The target was a lipoprotein from Micrococcaceae.

Target sequence: MKTRSSAPSTHRPGIHLIAGLSALGLAAGLLTGCSNKDPDEGLCEEATKALESVGLDNGNDIPNLEKAEKVSQLGEGFVDAAEKYDDSEYAEPIEVVGKMAVTSAKLDQDRENQELQAELYNLSQQAAQPELGEKAKKFAENCPAFDED

Starting minibinder: NEAFFYAAFLNSLLKFFQENRKGDKETKEGILRLLKQAKEDFIKMFKAVNSDDDDDDVASASLLLFSMLYAINVFIKILEEEIEED

Predicted structure:
């Protein structure tokens, strides 16, 4: 039975309005490696894999990504990591970062799309919250691939 | 710190742009100048690590700050295209 959570209907409207719930690269919610891990450690591991998938080994190199496809791929990896380890206290900032990356990349390829413009503005409002920024900083301090020194 | 202050400032500029989508060309050009200036200040504050190329438009920053910079670049392109069509 391969029922995706296909009821994008009205019962629990979530932040999943970003259309591209592309099931393609993320076919399974039964990912490996999550048995007995601290969710913060699991999140760090998966976010690091997302960096590696676009050819980076350090978060400080993210600004060097120039192609929308790579930015989107990284963002999808961050969203997936955050969804997999949603009990991590750092999942929220990683999810926001990932959604901003995906939404920005989509908007760069469809610039007149006012829904994407509004969503990106909404995400940027979240990213400007001091509490979220503090969580993102602590995540980076505790995840070697994202330590900014 | 200062980085999140600039993020809040950039977000305020984006809000002003969204509220003035039907504004005249002069208003849009003013917003564009402010966005470009804020982008330059943002990059200087978070200069990329040691790029020898000197063509870095992207500052090395925390995850959230990088995402904000990428988003602002897309909005700058959008605003430039709207001004050009007017």

All the structures and binding effects here were predicted by computation, and none was measured.

## Step 1: K77E

The binder with K77E was predicted to bind less avidly than the incumbent, our best design so far. In the binder's third helix, K77 had formed a salt bridge with target D108 while lying against target R111. The variant could not be placed reliably, plausibly because glutamate would repel D108.

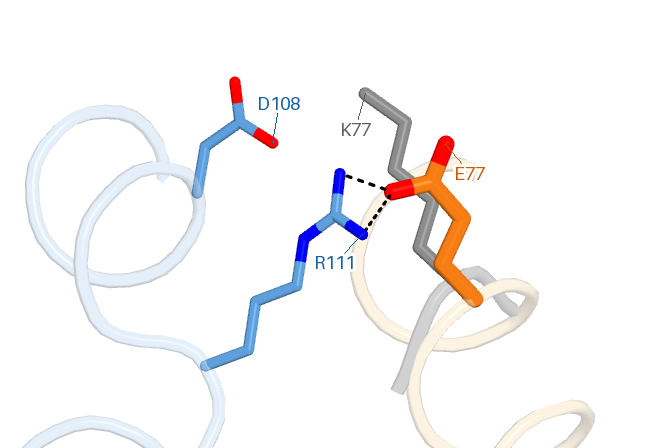
K77E beside target D108 and R111, with the old side chain gray, the new one orange and target residues blue. Here and below, any dashes link polar atoms that lie close in one sampled model; the text counts only contacts that most of the models share.

## Step 2: K77R

The K77R variant, set against the incumbent, was also a weaker predicted binder, with an uncertain pose. So positive charge alone was not enough. Perhaps lysine could reach target D108 without crowding target R111, as the bulkier arginine might.

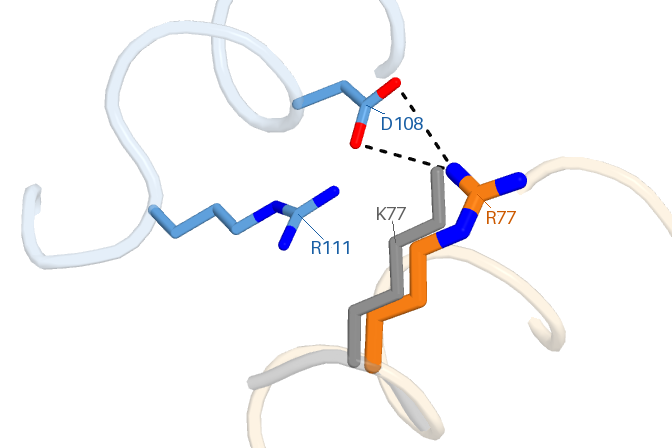
K77R with target D108 and R111.

## Step 3: V58G

With V58G swapped in, modelled binding ended up about the same, and we kept the incumbent. This loop valine had only grazed target P63, and glycine made no lasting contact. There was apparently little to lose.

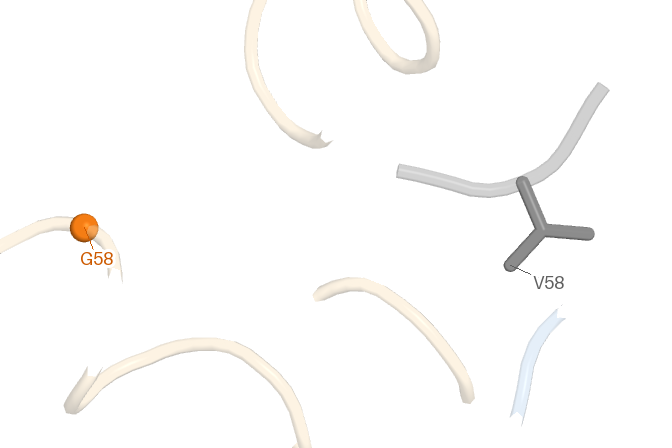
V58G, with the old binder laid onto the new pose and no target residue close enough to draw.

## Step 4: A61H and I78T

When the binder took on A61H and I78T, the result was a large predicted loss of binding. Loop residue A61 had merely brushed target E148, whereas I78, in the third helix, had rested against target L107, R111 and Q117. Shrinking that hydrophobic side chain to a polar one was a plausible cause, but without a reliable pose or separate variants, neither substitution could be singled out.

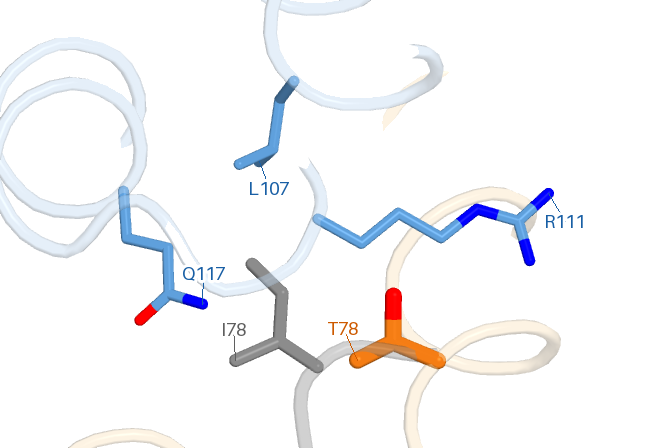
I78T with target L107, R111 and Q117.

## Step 5: L64F and F66R

Relative to the incumbent, L64F with F66R made a far poorer predicted binder, with no dependable pose. In the third helix, L64 had nestled among target V97, A127, L132 and A136, and F66 had covered target I62 and P63. A ring might have overfilled the first site, and a charge might have suited the second badly.

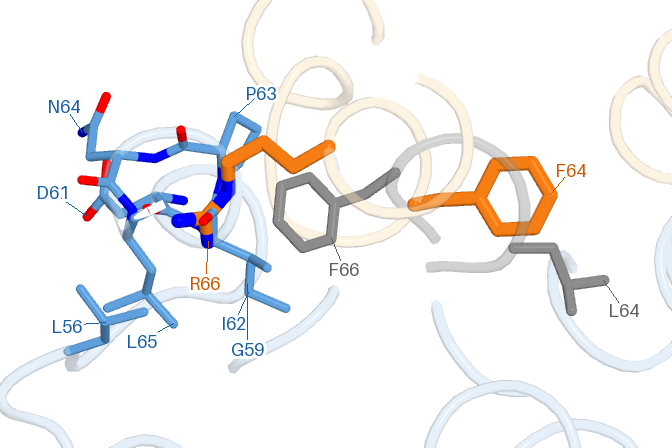
L64F and F66R, laid onto the earlier design's pose, with target residues including G59, I62, P63 and L65.

## Step 6: L64A

The binder with L64A was expected to bind less avidly than the incumbent, and its placement was unclear. This time position 64 changed alone. Alanine presumably left a gap in the hydrophobic pocket around target V97 and L132 that leucine had filled.

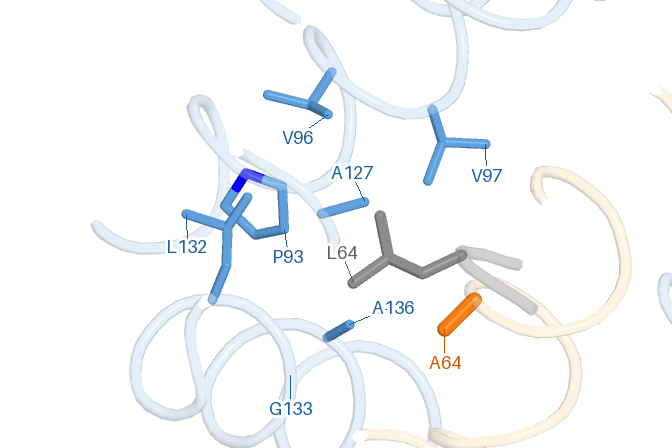
L64A with target residues including V97, A127, L132 and A136.

## Step 7: F75Q

The F75Q variant came out as a weaker binder in the prediction. Farther along the third helix, F75 had lain against target Q117 and L120. No trustworthy pose emerged, but polar glutamine was probably a poor replacement for a broad nonpolar face.

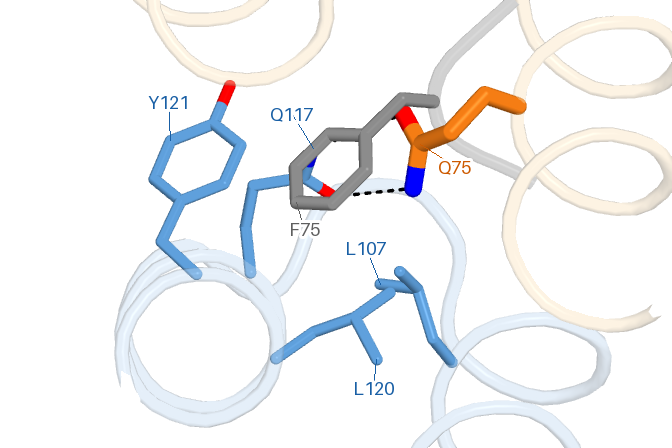
F75Q with target L107, Q117, L120 and Y121.

## Step 8: F66P and F75R

With F66P and F75R swapped in, the binder ended up far weaker in the model, its position unresolved. It gave up the rings that had met target I62 and P63 at one site, and Q117 and L120 at the other. Proline could also have disrupted the helix, though the damage could not be apportioned.

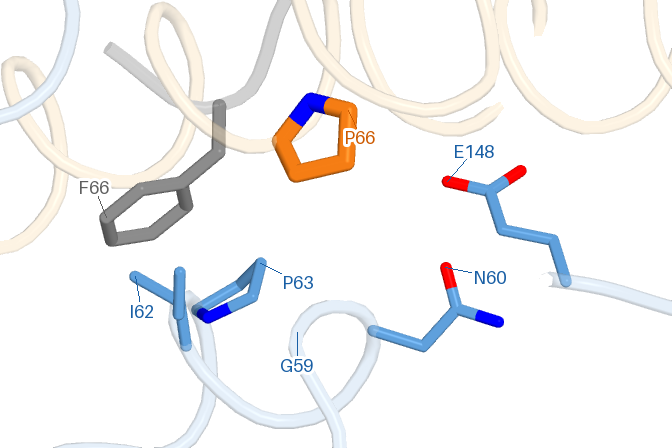
F66P with target G59, N60, I62, P63 and E148.

## Step 9: Q18M and S62A

Taking on Q18M and S62A brought a predicted improvement in binding, and this design became the incumbent. In the binder's first helix, Q18 had skimmed target Q117 and A118, while methionine settled against Q117 and Y121. In the binder's loop, position 62 lost its backbone hydrogen bond to target E148, and binder A59 leaned on E148 instead. Methionine's flexible, nonpolar chain may have suited the tyrosine ring, but neither substitution was tried alone.

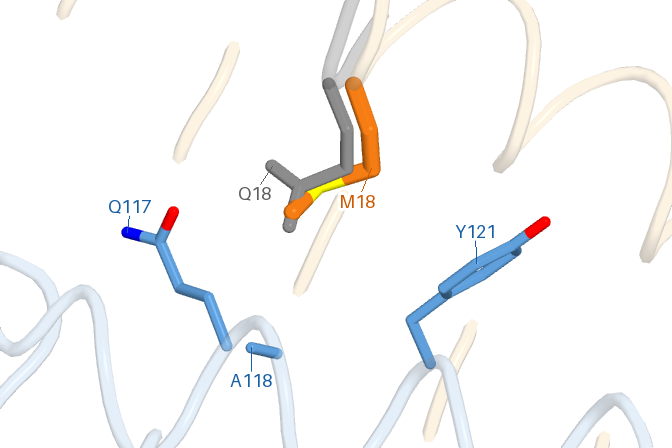
Q18M with target Q117, A118 and Y121.

## Step 10: Y70F

Relative to the new incumbent, Y70F made a poorer predicted binder. In the third helix, Y70 had hydrogen-bonded to the backbone of target I62 and L65. Phenylalanine still touched target L65 and V71 and reached A101, while other contacts shifted. Those gains apparently did not make up for the missing hydroxyl.

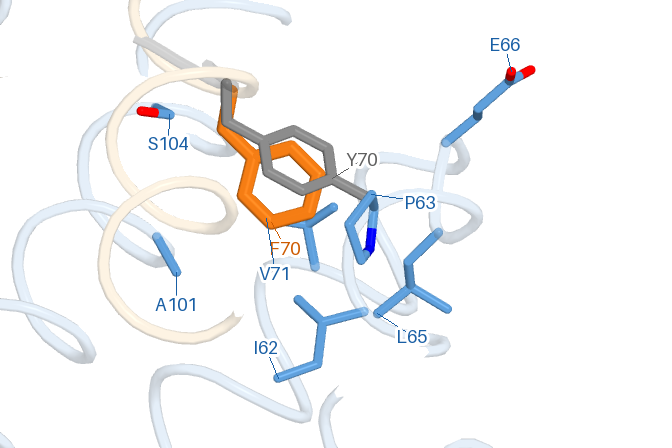
Y70F with target residues including I62, L65, V71 and A101.

## Step 11: A7T

The binder with A7T was predicted to bind more avidly, and it replaced the incumbent. In the first helix, threonine sat against target A128, just as alanine had. Elsewhere some packing was lost, including binder L64 against target V97, so the contacts did not explain the gain.

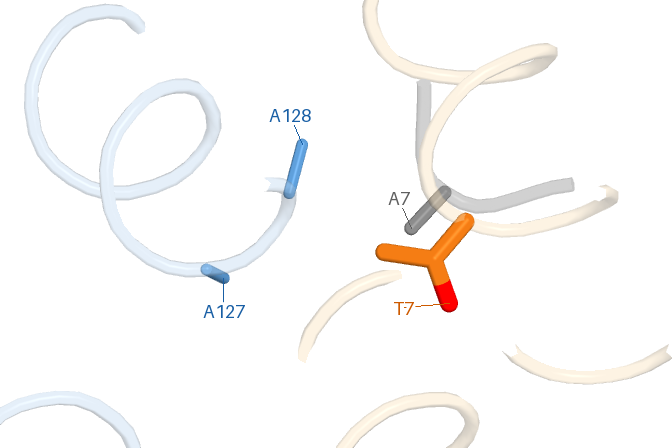
A7T with target A127 and A128.

## Step 12: F4D, V58L and A59P

The variant with F4D, V58L and A59P was a stronger predicted binder, and all three were carried forward. In the first helix, F4 had rested on target G133, which aspartate only brushed. In the loop, L58 stayed peripheral, and P59 lost alanine's faint contacts. However, binder T7 gained target A127, and binder L64 gained target V97 and L132. The benefit may have been indirect, perhaps from better seating of the helices, and no single substitution could claim it.

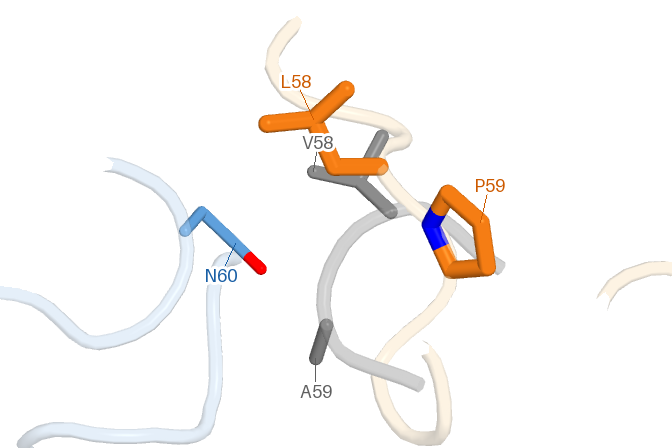
A59P and V58L near target N60, with the old binder laid onto the new pose.

## Step 13: R21F

With R21F swapped in, computed binding ended up far weaker than the incumbent's. From the loop after the first helix, R21 had hydrogen-bonded to target Q117. Phenylalanine could not make that bond and found no stable contact. Binder M18 gained contact with Q117, evidently without compensating.

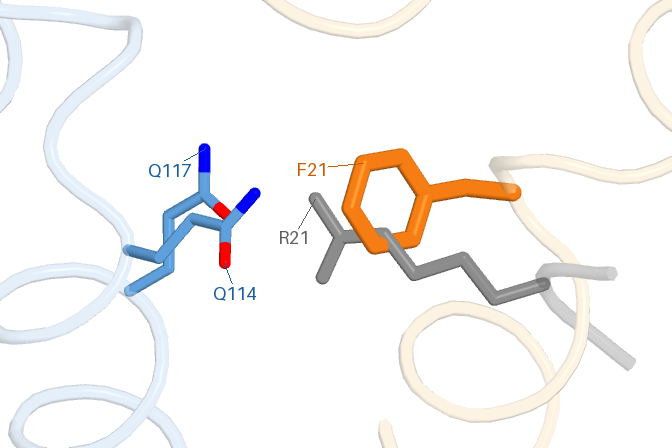
R21F with target Q114 and Q117.

## Step 14: M18Y and K77Y

Taking on M18Y and K77Y produced a large predicted loss of binding and no credible pose. Binder M18 had lain against target Y121, and binder K77 had paired with target D108. Tyrosine could not preserve that salt bridge, which fitted the earlier results at 77, although a bulky ring at 18 might also have contributed.

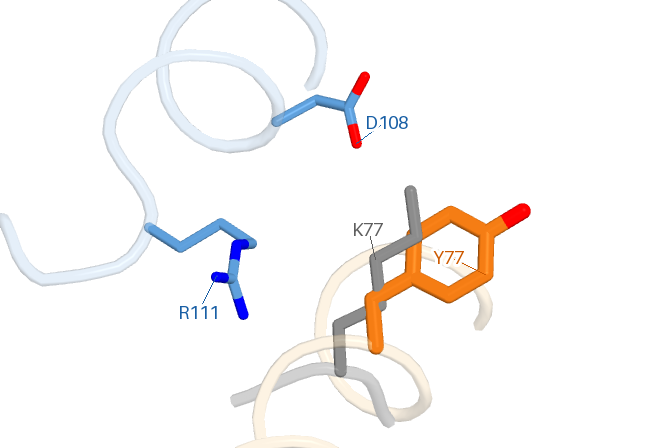
K77Y with target D108 and R111.

## Step 15: R21H

Relative to the incumbent, R21H made a far poorer predicted binder. Histidine can form hydrogen bonds, yet here it only grazed target Q117. Together with the phenylalanine result, this suggested that the position needed arginine's reach as well as its donor groups.

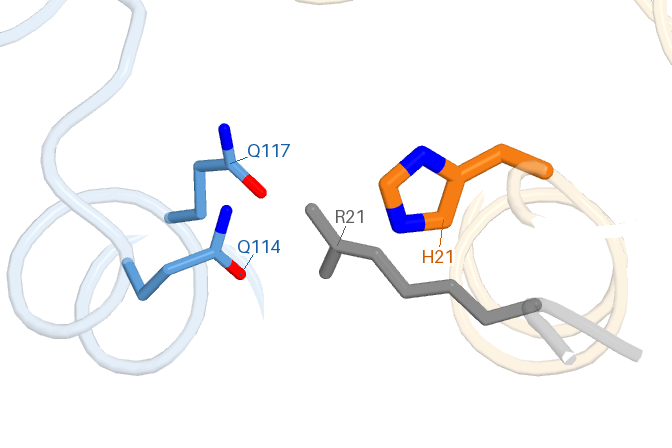
R21H with target Q114 and Q117.

## Step 16: R21A, A61I and S67F

The binder with R21A, A61I and S67F was expected to bind far less avidly. The hydrogen bond to target Q117 vanished again, and I61 made no lasting contact. In the third helix, S67 had touched target V97 and M100. Phenylalanine kept V97 and reached target I62, L74, F78 and A101, while binder L64 lost target L132. Losing arginine might have been enough to explain the drop, so the ring's own effect remained unknown.

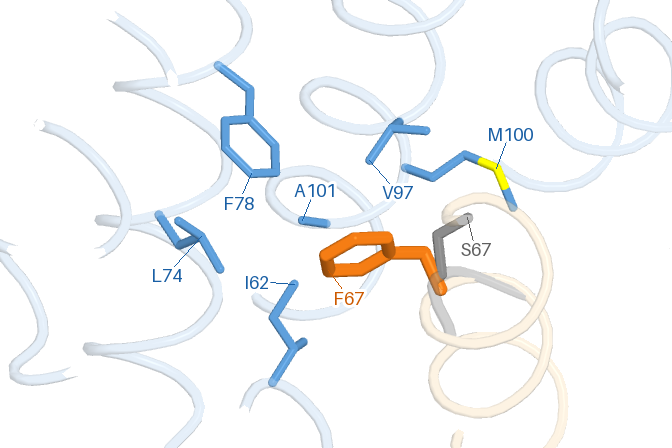
S67F with target I62, L74, F78, V97, M100 and A101.

## Step 17: M68S

The M68S variant, set against the incumbent, was a weaker predicted binder. From the third helix, methionine had stretched across target M100 and S124, whereas serine scarcely reached M100. It was probably too short and polar to cover that surface.

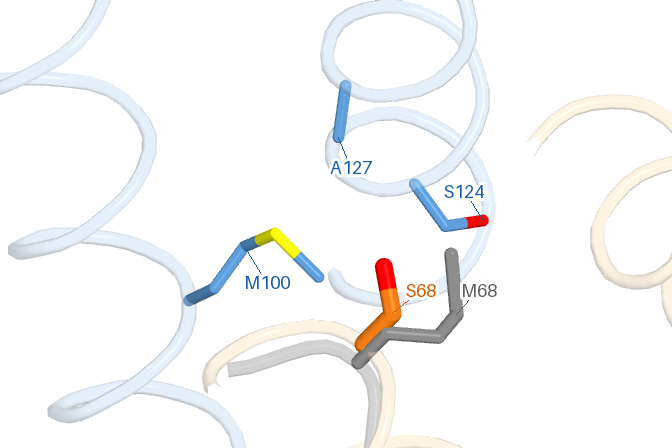
M68S with target M100, S124 and A127.

## Step 18: D4S, K15W and V74L

With D4S, K15W and V74L swapped in, the binder ended up far weaker in the model and could not be placed with confidence. Binder D4 had been peripheral, but K15 had lain along target Y121, and V74 had fitted against target S104, L107 and D108. Either larger side chain might have crowded its site.

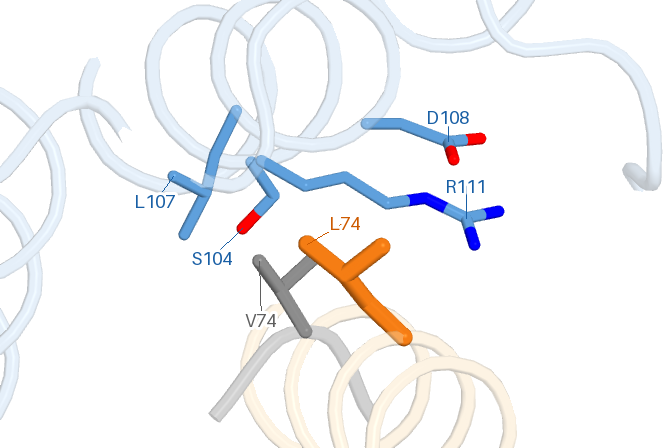
V74L with target S104, L107, D108 and R111.

## Step 19: N11H

When the binder took on N11H, the result was a predicted improvement, and the substitution was kept. In the incumbent's first helix, asparagine had touched target Q125 and A128. Histidine retained these, added target Y121 and S124, and hydrogen-bonded to S124. Its ring seemed to supply both a packing surface and a well-placed polar group.

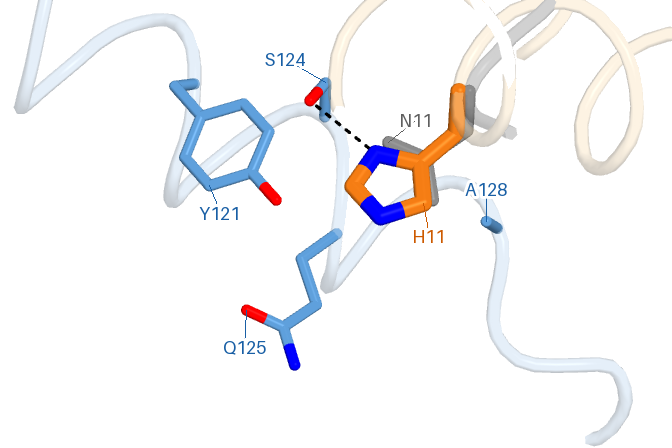
N11H with target Y121, S124, Q125 and A128.

## What the target wanted

That last incumbent was the best design overall, with a confidently modelled interface and far better predicted binding than the start. It carried F4D, A7T, N11H, Q18M, V58L, A59P and S62A.

Final sequence: NEADFYTAFLHSLLKFFMENRKGDKETKEGILRLLKQAKEDFIKMFKAVNSDDDDDDLPSAALLLFSMLYAINVFIKILEEEIEED

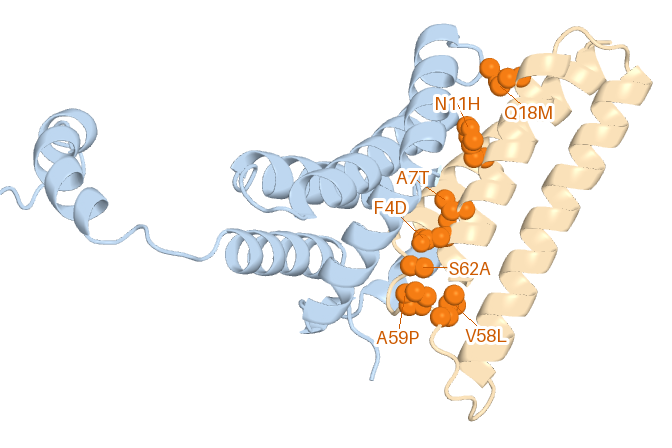
The final complex, with the target pale blue, the binder pale orange and side chains that differ from the start as orange spheres.

The predictions favored leaving the binder's third helix intact. They preferred leucine at 64 for the pocket around target V97 and L132, methionine at 68 over target M100, and phenylalanine at 75 against target L120. Y70 offered a hydroxyl to the target's backbone, and K77 a salt bridge to target D108. Binder L63, F66, V74 and I78 added hydrophobic contact, though none was tested alone.

The gains involved the first helix and the loop before the third. The models favored threonine at 7 near target A127, histidine at 11 beside target S124 and, less certainly, methionine at 18 against target Y121. They strongly favored keeping arginine at 21 for target Q117.

What they disfavored was shrinking the hydrophobic anchors or making them polar, and replacing R21, Y70 or K77, even with close chemical relatives.